# Mutating a nanobody against the PRC barrel domain of RimM

A tryptophan set in a strand, with isoleucine, valine, leucine and proline for company, is the most distinctive residue of the site examined here. The target was the PRC barrel domain of ribosome maturation factor RimM from Clostridium botulinum, and the binder was a 121-residue nanobody.

Target sequence: EADTHYVVDLVGCMVYDSDNVELGKIFDVISTPSNDVYWIKEPKQLLIPVLKDIVLDINIDNKKIVIKPVRQW

Starting nanobody: QVQLQESGGGLVQPGGSLRLSCAASGRISDNYFTSWFRQAPGKEREFVAVAHFGVGKTFYADSVQGRFTVSRDDAKNTVYLQMNSLKPEDTAVYYCAIWDFPSPDILYIYWGQGTQVTVSS

Modelled complex:
Amino acid sequence: EADTHYVVDLVGCMVYDSDNVELGKIFDVISTPSNDVYWIKEPKQLLIPVLKDIVLDINIDNKKIVIKPVRQW
Amino acid sequence: QVQLQESGGGLVQPGGSLRLSCAASGRISDNYFTSWFRQAPGKEREFVAVAHFGVGKTFYADSVQGRFTVSRDDAKNTVYLQMNSLKPEDTAVYYCAIWDFPSPDILYIYWGQGTQVTVSS
């Protein structure tokens, strides 16, 4: 299903917000049975809770993820 | 609703140690993400550490890796940040936060009020 992705496929994807601001590549994923958090280390560290309201699109083939702008979380 | 209160901040010399506490008004579930952030004057709030005690994972910012350790005391509903080998650049207000996912589509974030850490000669 589109909502389930392997960590190895997510690491290295570039994350943008919906205003096309580049946020950085996923360095690692904190995976749990209840929810995951994406971790970006560079250029600025950011923790992204993996929620439908926050993670808007995941395109593994293009290595691109789109999230809601942080100010709107 | 969880209320958080940090304590343990203060003035310390470079090379010293402090242990911050984050006391919760209720039980801290094994399924919570427990995190620490800090904010120095004139800078954006920055990530320090995150732990998920249920699966036993912790992540630390590169600037604190090897010097800071997160732990908990379930009996006291308290999370700790042990800070060793402190440097002047660690000076900041430190905040704890709990990320509660009551369902896959819902997140509640609870923040503390912060505690000041000052590292100076």

Every structure was modelled, and every verdict on binding is a prediction drawn from the modelled interface, with nothing measured. Numbering runs sequentially along each chain and follows no antibody scheme.

In the starting model, the binder's Phe47 (framework) and Phe59 (CDR2) rested on that tryptophan, the target's Trp39. Phe33 in CDR1 covered the target's Ile30, Thr32 and Val37, while Trp99, Phe101 and Leu107 in CDR3 gathered around the target's Pro49. Each design was made from the running best and compared with it.

## 1. F101L

F101L appeared beneficial to predicted binding and was carried forward. In CDR3, Phe101 had lain against the target's Asn35, Pro49 and Leu51. Leu101 kept only Pro49 of these but formed a backbone hydrogen bond to the target's Ser34.

The pose also shifted. The binder's Asn31 now hydrogen-bonded to the target's Thr32 and leaned on Pro33, and the binder's Phe33 reached the target's Leu47, while the binder's Phe47, Val55 and Phe59 each gave up some contact. The smaller side chain may have let the nanobody settle closer to the target's Thr32–Asn35 loop.

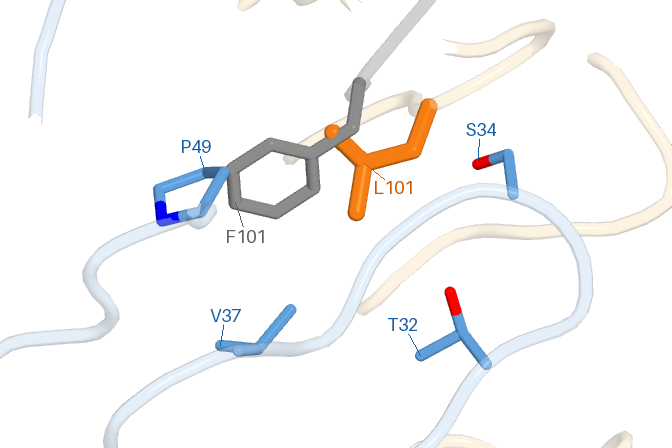
F101L near the target's Thr32, Ser34, Val37 and Pro49, with the old binder laid onto the new pose, the old side chain in gray, the new one in orange and target residues in blue. Each close-up shows one of several predicted models, with close polar atoms joined by dashes; the text goes by what most predictions agree on, which may be fewer bonds.

## 2. K57R, W99M and S103G

The binder with K57R, W99M and S103G was expected to bind more avidly than the running best, and replaced it. In CDR2, Arg57 preserved the salt bridge that lysine had made with the target's Asp28. In CDR3, Met99 rested on the target's Pro49, whereas Trp99 had rested on Leu47. Gly103, like the serine before it, only grazed the target's Ser34 and Asn35.

The binder's Leu107 gained the target's Trp73, and its Asn31 lost hold of the target loop. Flexible methionine may fit this hydrophobic patch more easily than a rigid indole, but no single mutation could be credited.

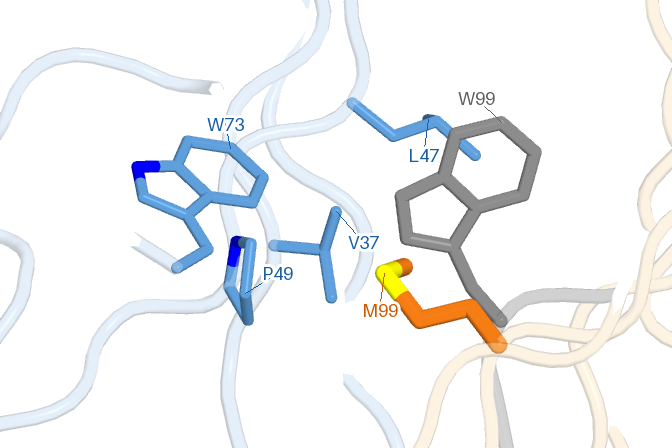
W99M beside the target's Val37, Leu47, Pro49 and Trp73.

## 3. I106T

Carrying I106T, the binder was predicted to bind like the running best, which was retained. Isoleucine and threonine at this CDR3 position both merely brushed the target's Leu51, so the change in polarity probably mattered little. A salt bridge between the binder's Asp62 and the target's Lys41 disappeared without evident cost.

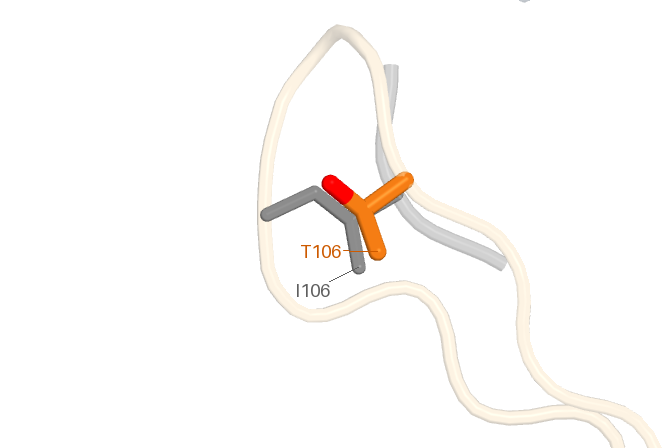
I106T, with no target residue near enough to be drawn.

## 4. V55L

V55L weakened predicted binding and was dropped. Val55 in CDR2 had skimmed the target from Ile30 to Pro33, and the longer leucine settled onto Thr32. The binder's His52 lost its own contact with that threonine, while its Leu107 gained the target's Leu51. Leucine may simply have displaced a neighbour, but the contacts did not clearly explain the loss.

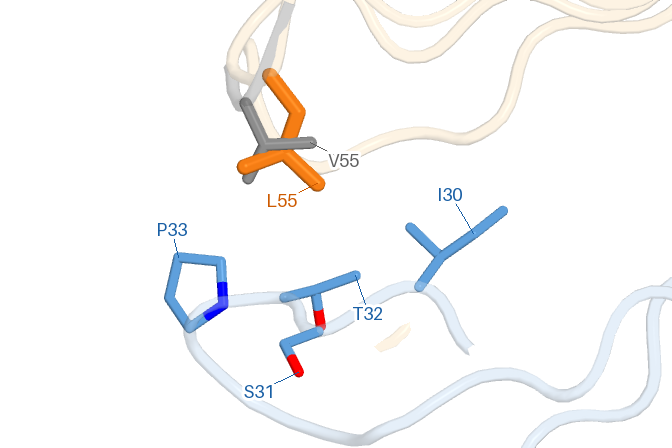
V55L alongside the target's Ile30, Ser31, Thr32 and Pro33.

## 5. L107V

After L107V, the binder was expected to show a large loss in affinity relative to the running best. Leu107 in CDR3 had spanned the target's Pro49 and Trp73. Valine touched Pro49 and Leu51 but no longer reached the tryptophan, and the binder's Val50 came away from the target's Leu47. Leucine's reach and shape seemed to suit this patch, since hydrophobicity alone did not suffice.

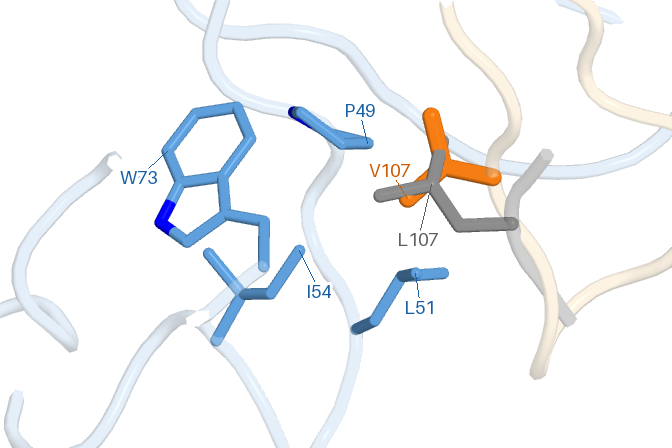
L107V among the target's Pro49, Leu51, Ile54 and Trp73.

## 6. V50L, V55H and M99I

Together, V50L, V55H and M99I appeared highly detrimental to predicted binding. Beforehand, Val50 in CDR2 had sat against the target's Trp39 and Leu47, Val55 had skirted the Ile30–Pro33 stretch, and Met99 had lain on Pro49. The variant could not be placed reliably, so its contacts were unknown. Added bulk in CDR2 or branching near the backbone at position 99 could each have spoiled the fit.

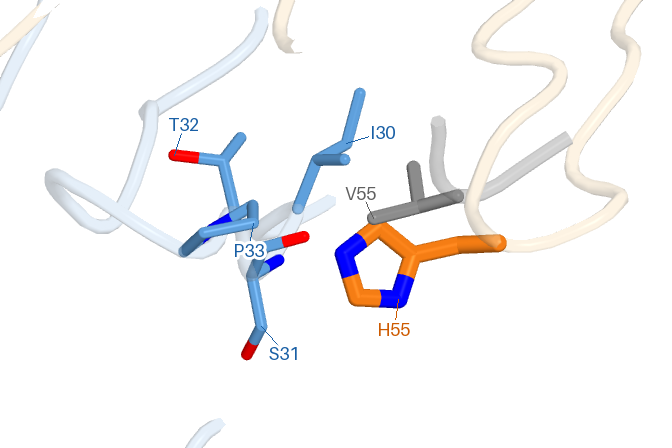
V55H with the target's Ile30, Ser31, Thr32 and Pro33.

## 7. M99Y, L101S and I106F

The binder with M99Y, L101S and I106F was expected to bind far less avidly than the running best. Its pose was too uncertain to interpret. These CDR3 mutations replaced the methionine and leucine that had shared the target's Pro49 with a bulky aromatic and a small polar residue, and put a ring at the marginal position 106. Disrupted packing around the proline was a plausible but unproven cause.

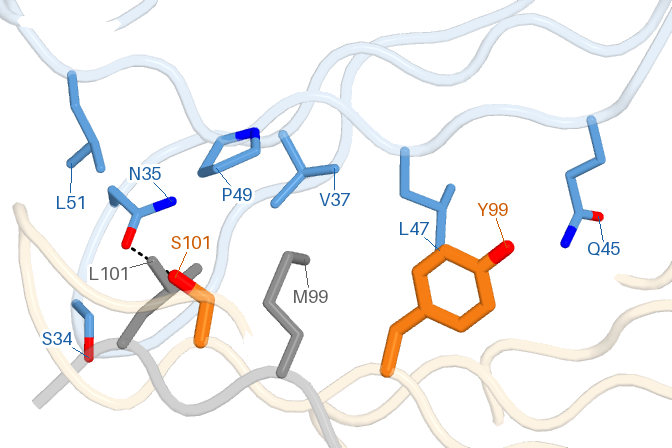
L101S and M99Y with target residues including Ser34, Val37, Leu47 and Pro49.

## 8. H52P, L101M and G103K

Carrying H52P, L101M and G103K, the binder was predicted to bind much worse than the running best, and no dependable pose emerged. All the replaced residues had faced the same target loop: His52 in CDR2 at Thr32, Leu101 at Ser34, and Gly103 loosely at Ser34 and Asn35. Introducing proline and removing glycine both restrict the backbone, which may have reshaped the binder's loops.

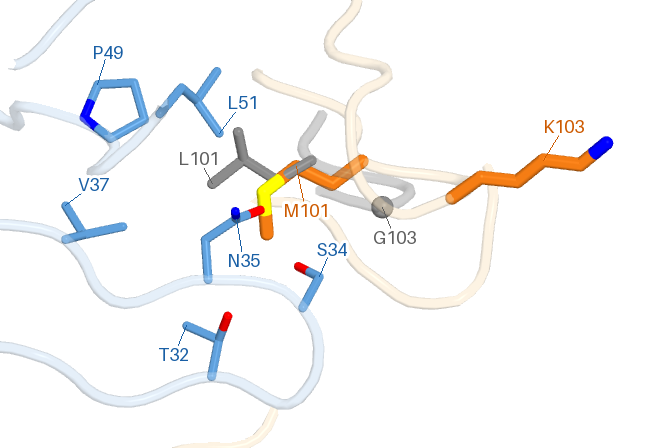
L101M and G103K near the target's Ser34, Asn35, Val37 and Pro49, with the variant laid onto the earlier design's pose.

## 9. F33P, F59I and I106L

F33P, F59I and I106L together greatly weakened predicted binding and left the binder's placement unresolved. The binder's Phe33 had covered the target's Ile30, Thr32, Val37 and Leu47, and its Phe59 had covered Ile30 and Trp39. Flat rings suit such a hydrophobic strand surface, so their removal was a likelier cause than the conservative change at peripheral position 106, although the effects were not separated.

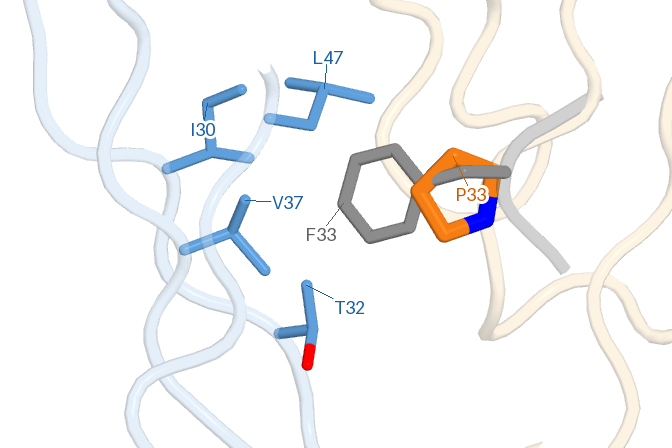
F33P over the target's Ile30, Thr32, Val37 and Leu47, with the variant laid onto the earlier design's pose.

## 10. L101I

After L101I, the binder was expected to show a loss in affinity relative to the running best. Ile101 kept the backbone hydrogen bond to the target's Ser34 and the contact with Pro49, and added Asn35 and Leu51. The contacts therefore did not account for the loss. Phenylalanine had touched the same additional residues and also ranked below leucine, suggesting that shape mattered more here than breadth of contact.

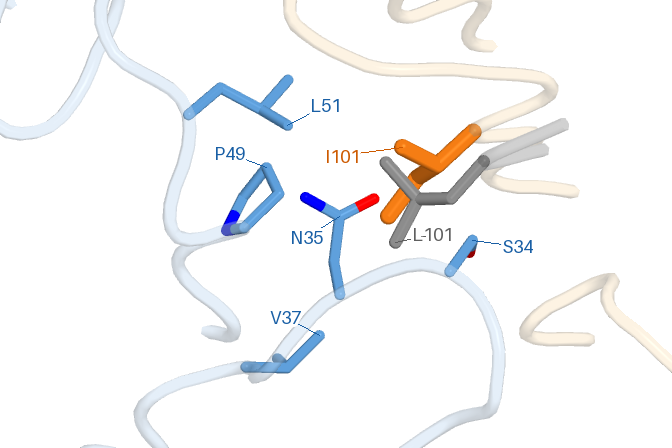
L101I among the target's Ser34, Asn35, Val37, Pro49 and Leu51.

## 11. T34S

T34S appeared strongly beneficial to predicted binding and became the running best. Neither threonine nor serine at this CDR1 position made steady contact with the target. Elsewhere, the binder's Asn31 regained its hydrogen bond to the target's Thr32 and its contact with Pro33, and the binder's Arg57 lay down on the target's Ile30.

The binder's Val50, His52 and Asp62 lost their hold on the target's Leu47, Thr32 and Lys41, respectively. The effect was presumably indirect: removing a methyl group next to the binder's Phe33 may have let CDR1 sit more favorably.

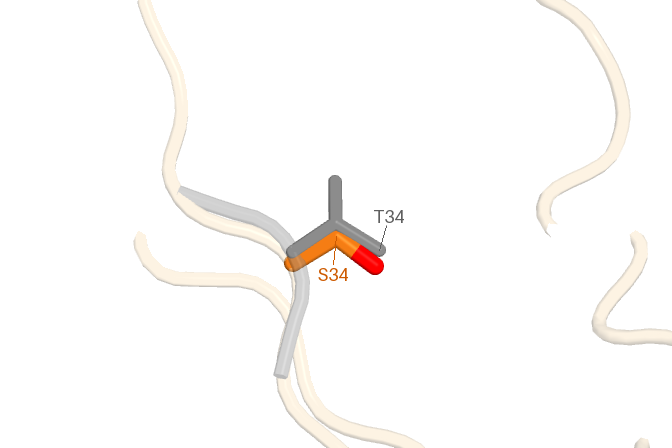
T34S, with no target residue within drawing range.

## 12. N31L, F59V and M99Y

The binder with N31L, F59V and M99Y was expected to bind far less avidly than the running best. Asn31 had hydrogen-bonded to the target's Thr32 and Ser34, which a leucine side chain cannot do, and Leu31 made no lasting contact.

The nanobody adopted a different pose. Val59 lay against the target's Leu51, Ile54 and Trp73, away from the Ile30 and Trp39 that phenylalanine had covered. Tyr99 kept the target's Leu47 but lost Pro49. Any of these mutations could have dislodged the earlier arrangement.

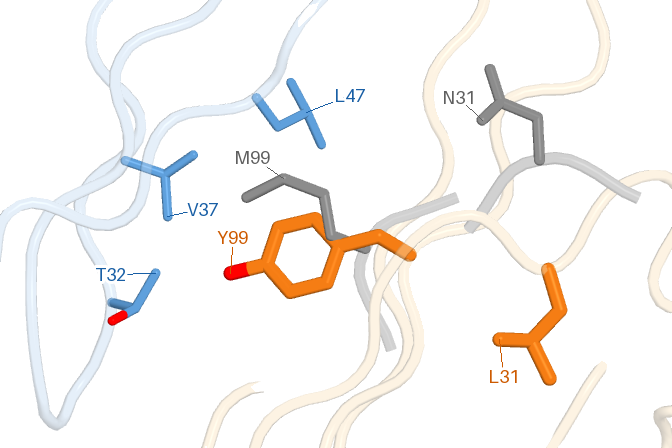
M99Y and N31L with the target's Thr32, Val37 and Leu47, the old binder laid onto the new pose.

## 13. I106V

Carrying I106V, the binder was predicted to bind like the running best, so isoleucine stayed. Both residues only grazed the target's Asn35 and Leu51. As with threonine earlier, the result suggested that this side chain contributed little.

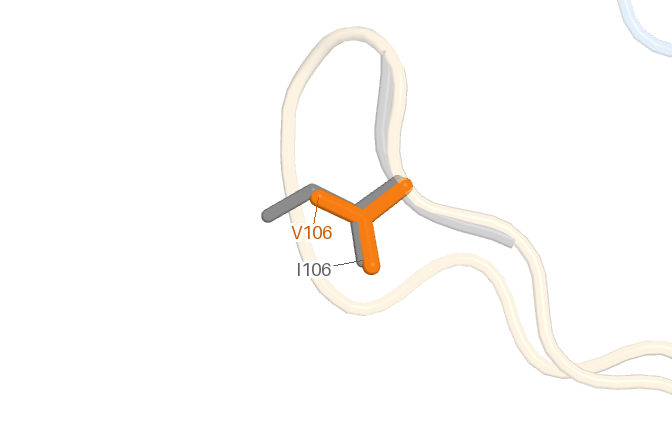
I106V, with no target residue close enough to appear.

## 14. H52P

H52P sharply weakened predicted binding. The binder's His52 had been only lightly in touch with the target's Thr32, and proline made no steady contact. The pose shifted, separating the binder's Arg57 from the target's Ile30 and its Leu107 from Trp73. So large a loss from so slight a contact pointed to a distorted CDR2 backbone, and this mutation may also have been enough to undo design 8.

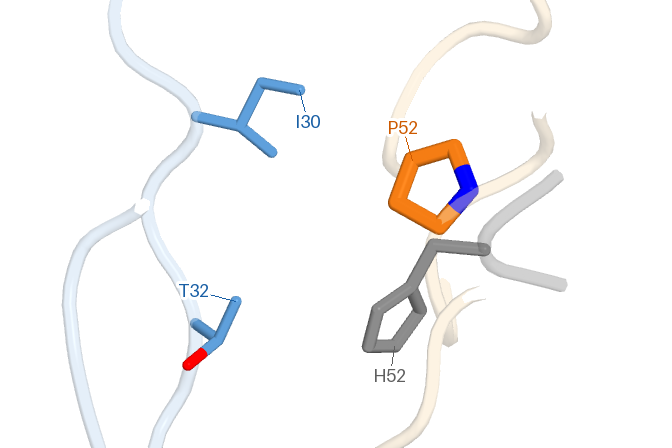
H52P near the target's Ile30 and Thr32.

## 15. G103L, D105E and I109Q

After G103L, D105E and I109Q, the binder was expected to show a large loss in affinity relative to the running best. In CDR3, Gly103 and Asp105 had made backbone hydrogen bonds to the target's Asn35. Asp105 had also rested on the target's Lys52 and bonded to its backbone, and Ile109 had lain against Trp73.

In the shifted pose, Leu103 just brushed Trp73, while Glu105 and Gln109 held nothing steadily. The binder's Asn31 and Leu101 lost hydrogen bonds to the target loop, and its Glu44 lost a salt bridge to the target's Lys44. This CDR3 segment probably depended on compact residues and a nonpolar partner for the tryptophan, though the individual effects were unknown.

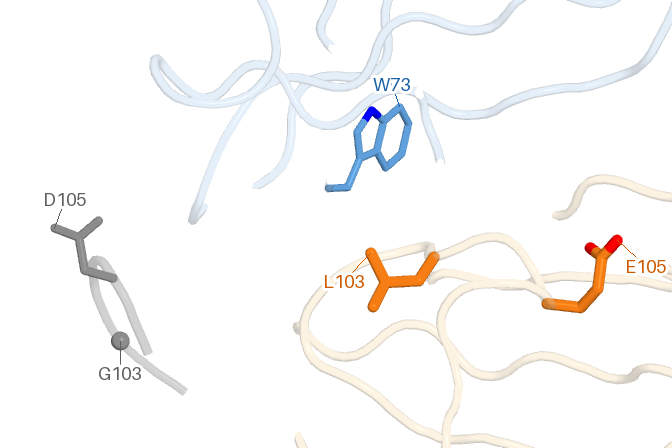
D105E and G103L with the target's Trp73, the old binder laid onto the new pose.

## 16. L107G

L107G appeared detrimental to predicted binding. Leu107 had by now been in contact with the target's Pro49, Leu51 and Trp73, and glycine, lacking a side chain, held none of them. The result again favored leucine. The loss was milder than with valine, but the two were tested in different backgrounds.

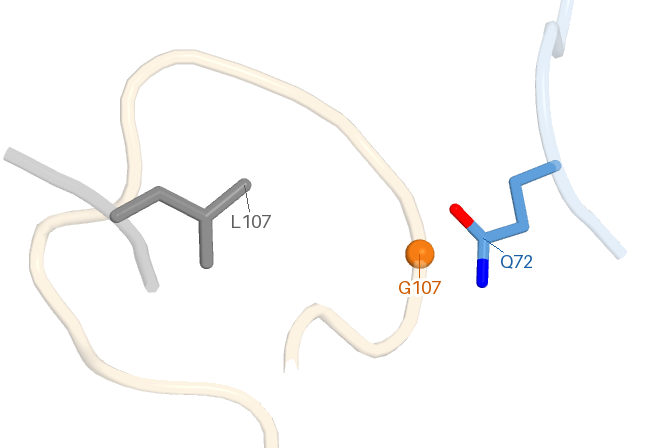
L107G near the target's Gln72, with the old binder laid onto the new pose.

## 17. N31D, F33I and R57K

The binder with N31D, F33I and R57K was expected to bind far less avidly than the running best. Asp31 still engaged the target's Pro33 and Ser34 but lacked the hydrogen bond to Thr32. Ile33 kept the target's Ile30 and Val37 and lost Thr32 and Leu47. Lys57 maintained the salt bridge to the target's Asp28, exchanging contact with Ile30 for a hydrogen bond to the Val29 backbone.

The binder's Leu107 and Ile109 both left the target's Trp73. New contacts from the binder's Phe37, Phe47 and His52 apparently did not compensate, and the loss could not be assigned to one mutation.

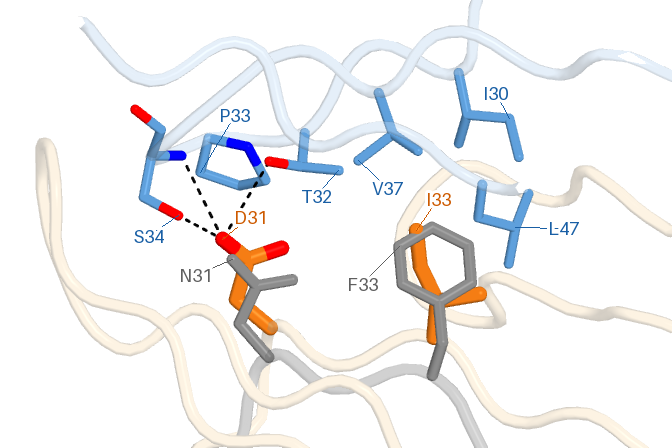
F33I and N31D with target residues including Ile30, Thr32, Ser34, Val37 and Leu47.

## 18. F33L

Carrying F33L, the binder was predicted to bind worse than the running best. Leu33 kept the target's Val37 and Leu47 but lost Ile30 and Thr32. The binder's Ile109 left the target's Trp73, while its Phe47 and His52 picked up Trp39 and Thr32. Leucine and isoleucine each covered only part of the patch that phenylalanine spanned, suggesting that it needed the breadth of the ring.

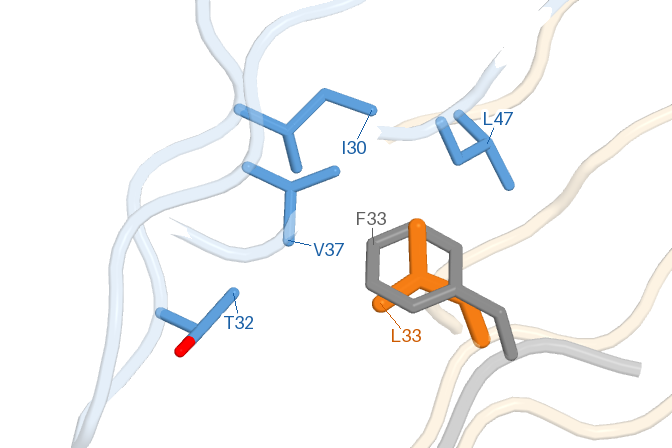
F33L over the target's Ile30, Thr32, Val37 and Leu47.

## The final design and what the target favors

Design 11 was the best overall, combining T34S, K57R, W99M, F101L and S103G. Its interface was modelled with confidence, and it was predicted to bind far better than the starting nanobody.

Final sequence: QVQLQESGGGLVQPGGSLRLSCAASGRISDNYFSSWFRQAPGKEREFVAVAHFGVGRTFYADSVQGRFTVSRDDAKNTVYLQMNSLKPEDTAVYYCAIMDLPGPDILYIYWGQGTQVTVSS

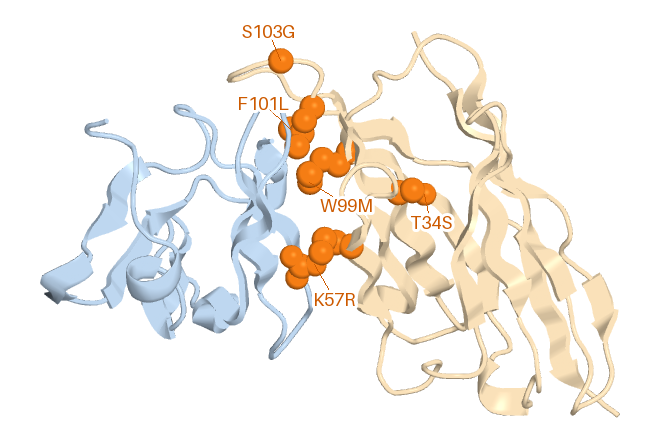
The final complex, with the target in pale blue, the binder in pale orange and the side chains that differ from the start as orange spheres.

The predictions favored hydrophobic cover of the target's strands. The binder's Phe33 spanned the target's Ile30, Thr32, Val37 and Leu47, and its Leu107 bridged Pro49, Leu51 and Trp73, with single mutations supporting both choices. Evidence from combined mutations only also favored an aromatic at binder position 59 against the target's Trp39, methionine at 99 against Leu47 and Pro49, and a nonpolar residue at 109 against Trp73.

Around these patches, the favored design supplied polar partners. The binder's Asn31 and the backbone of Leu101, Gly103 and Asp105 hydrogen-bonded to the target's Thr32–Asn35 loop, while the binder's Arg57 and Glu44 paired with the target's Asp28 and Lys44. Leucine was preferred at binder position 101, and serine at 34 despite making no steady contact itself. Position 106 tolerated threonine or valine.

The predictions argued against smaller side chains at binder positions 33 and 107, proline at 52, leucine at 55, and phenylalanine or isoleucine at 101, even where a replacement touched more of the target.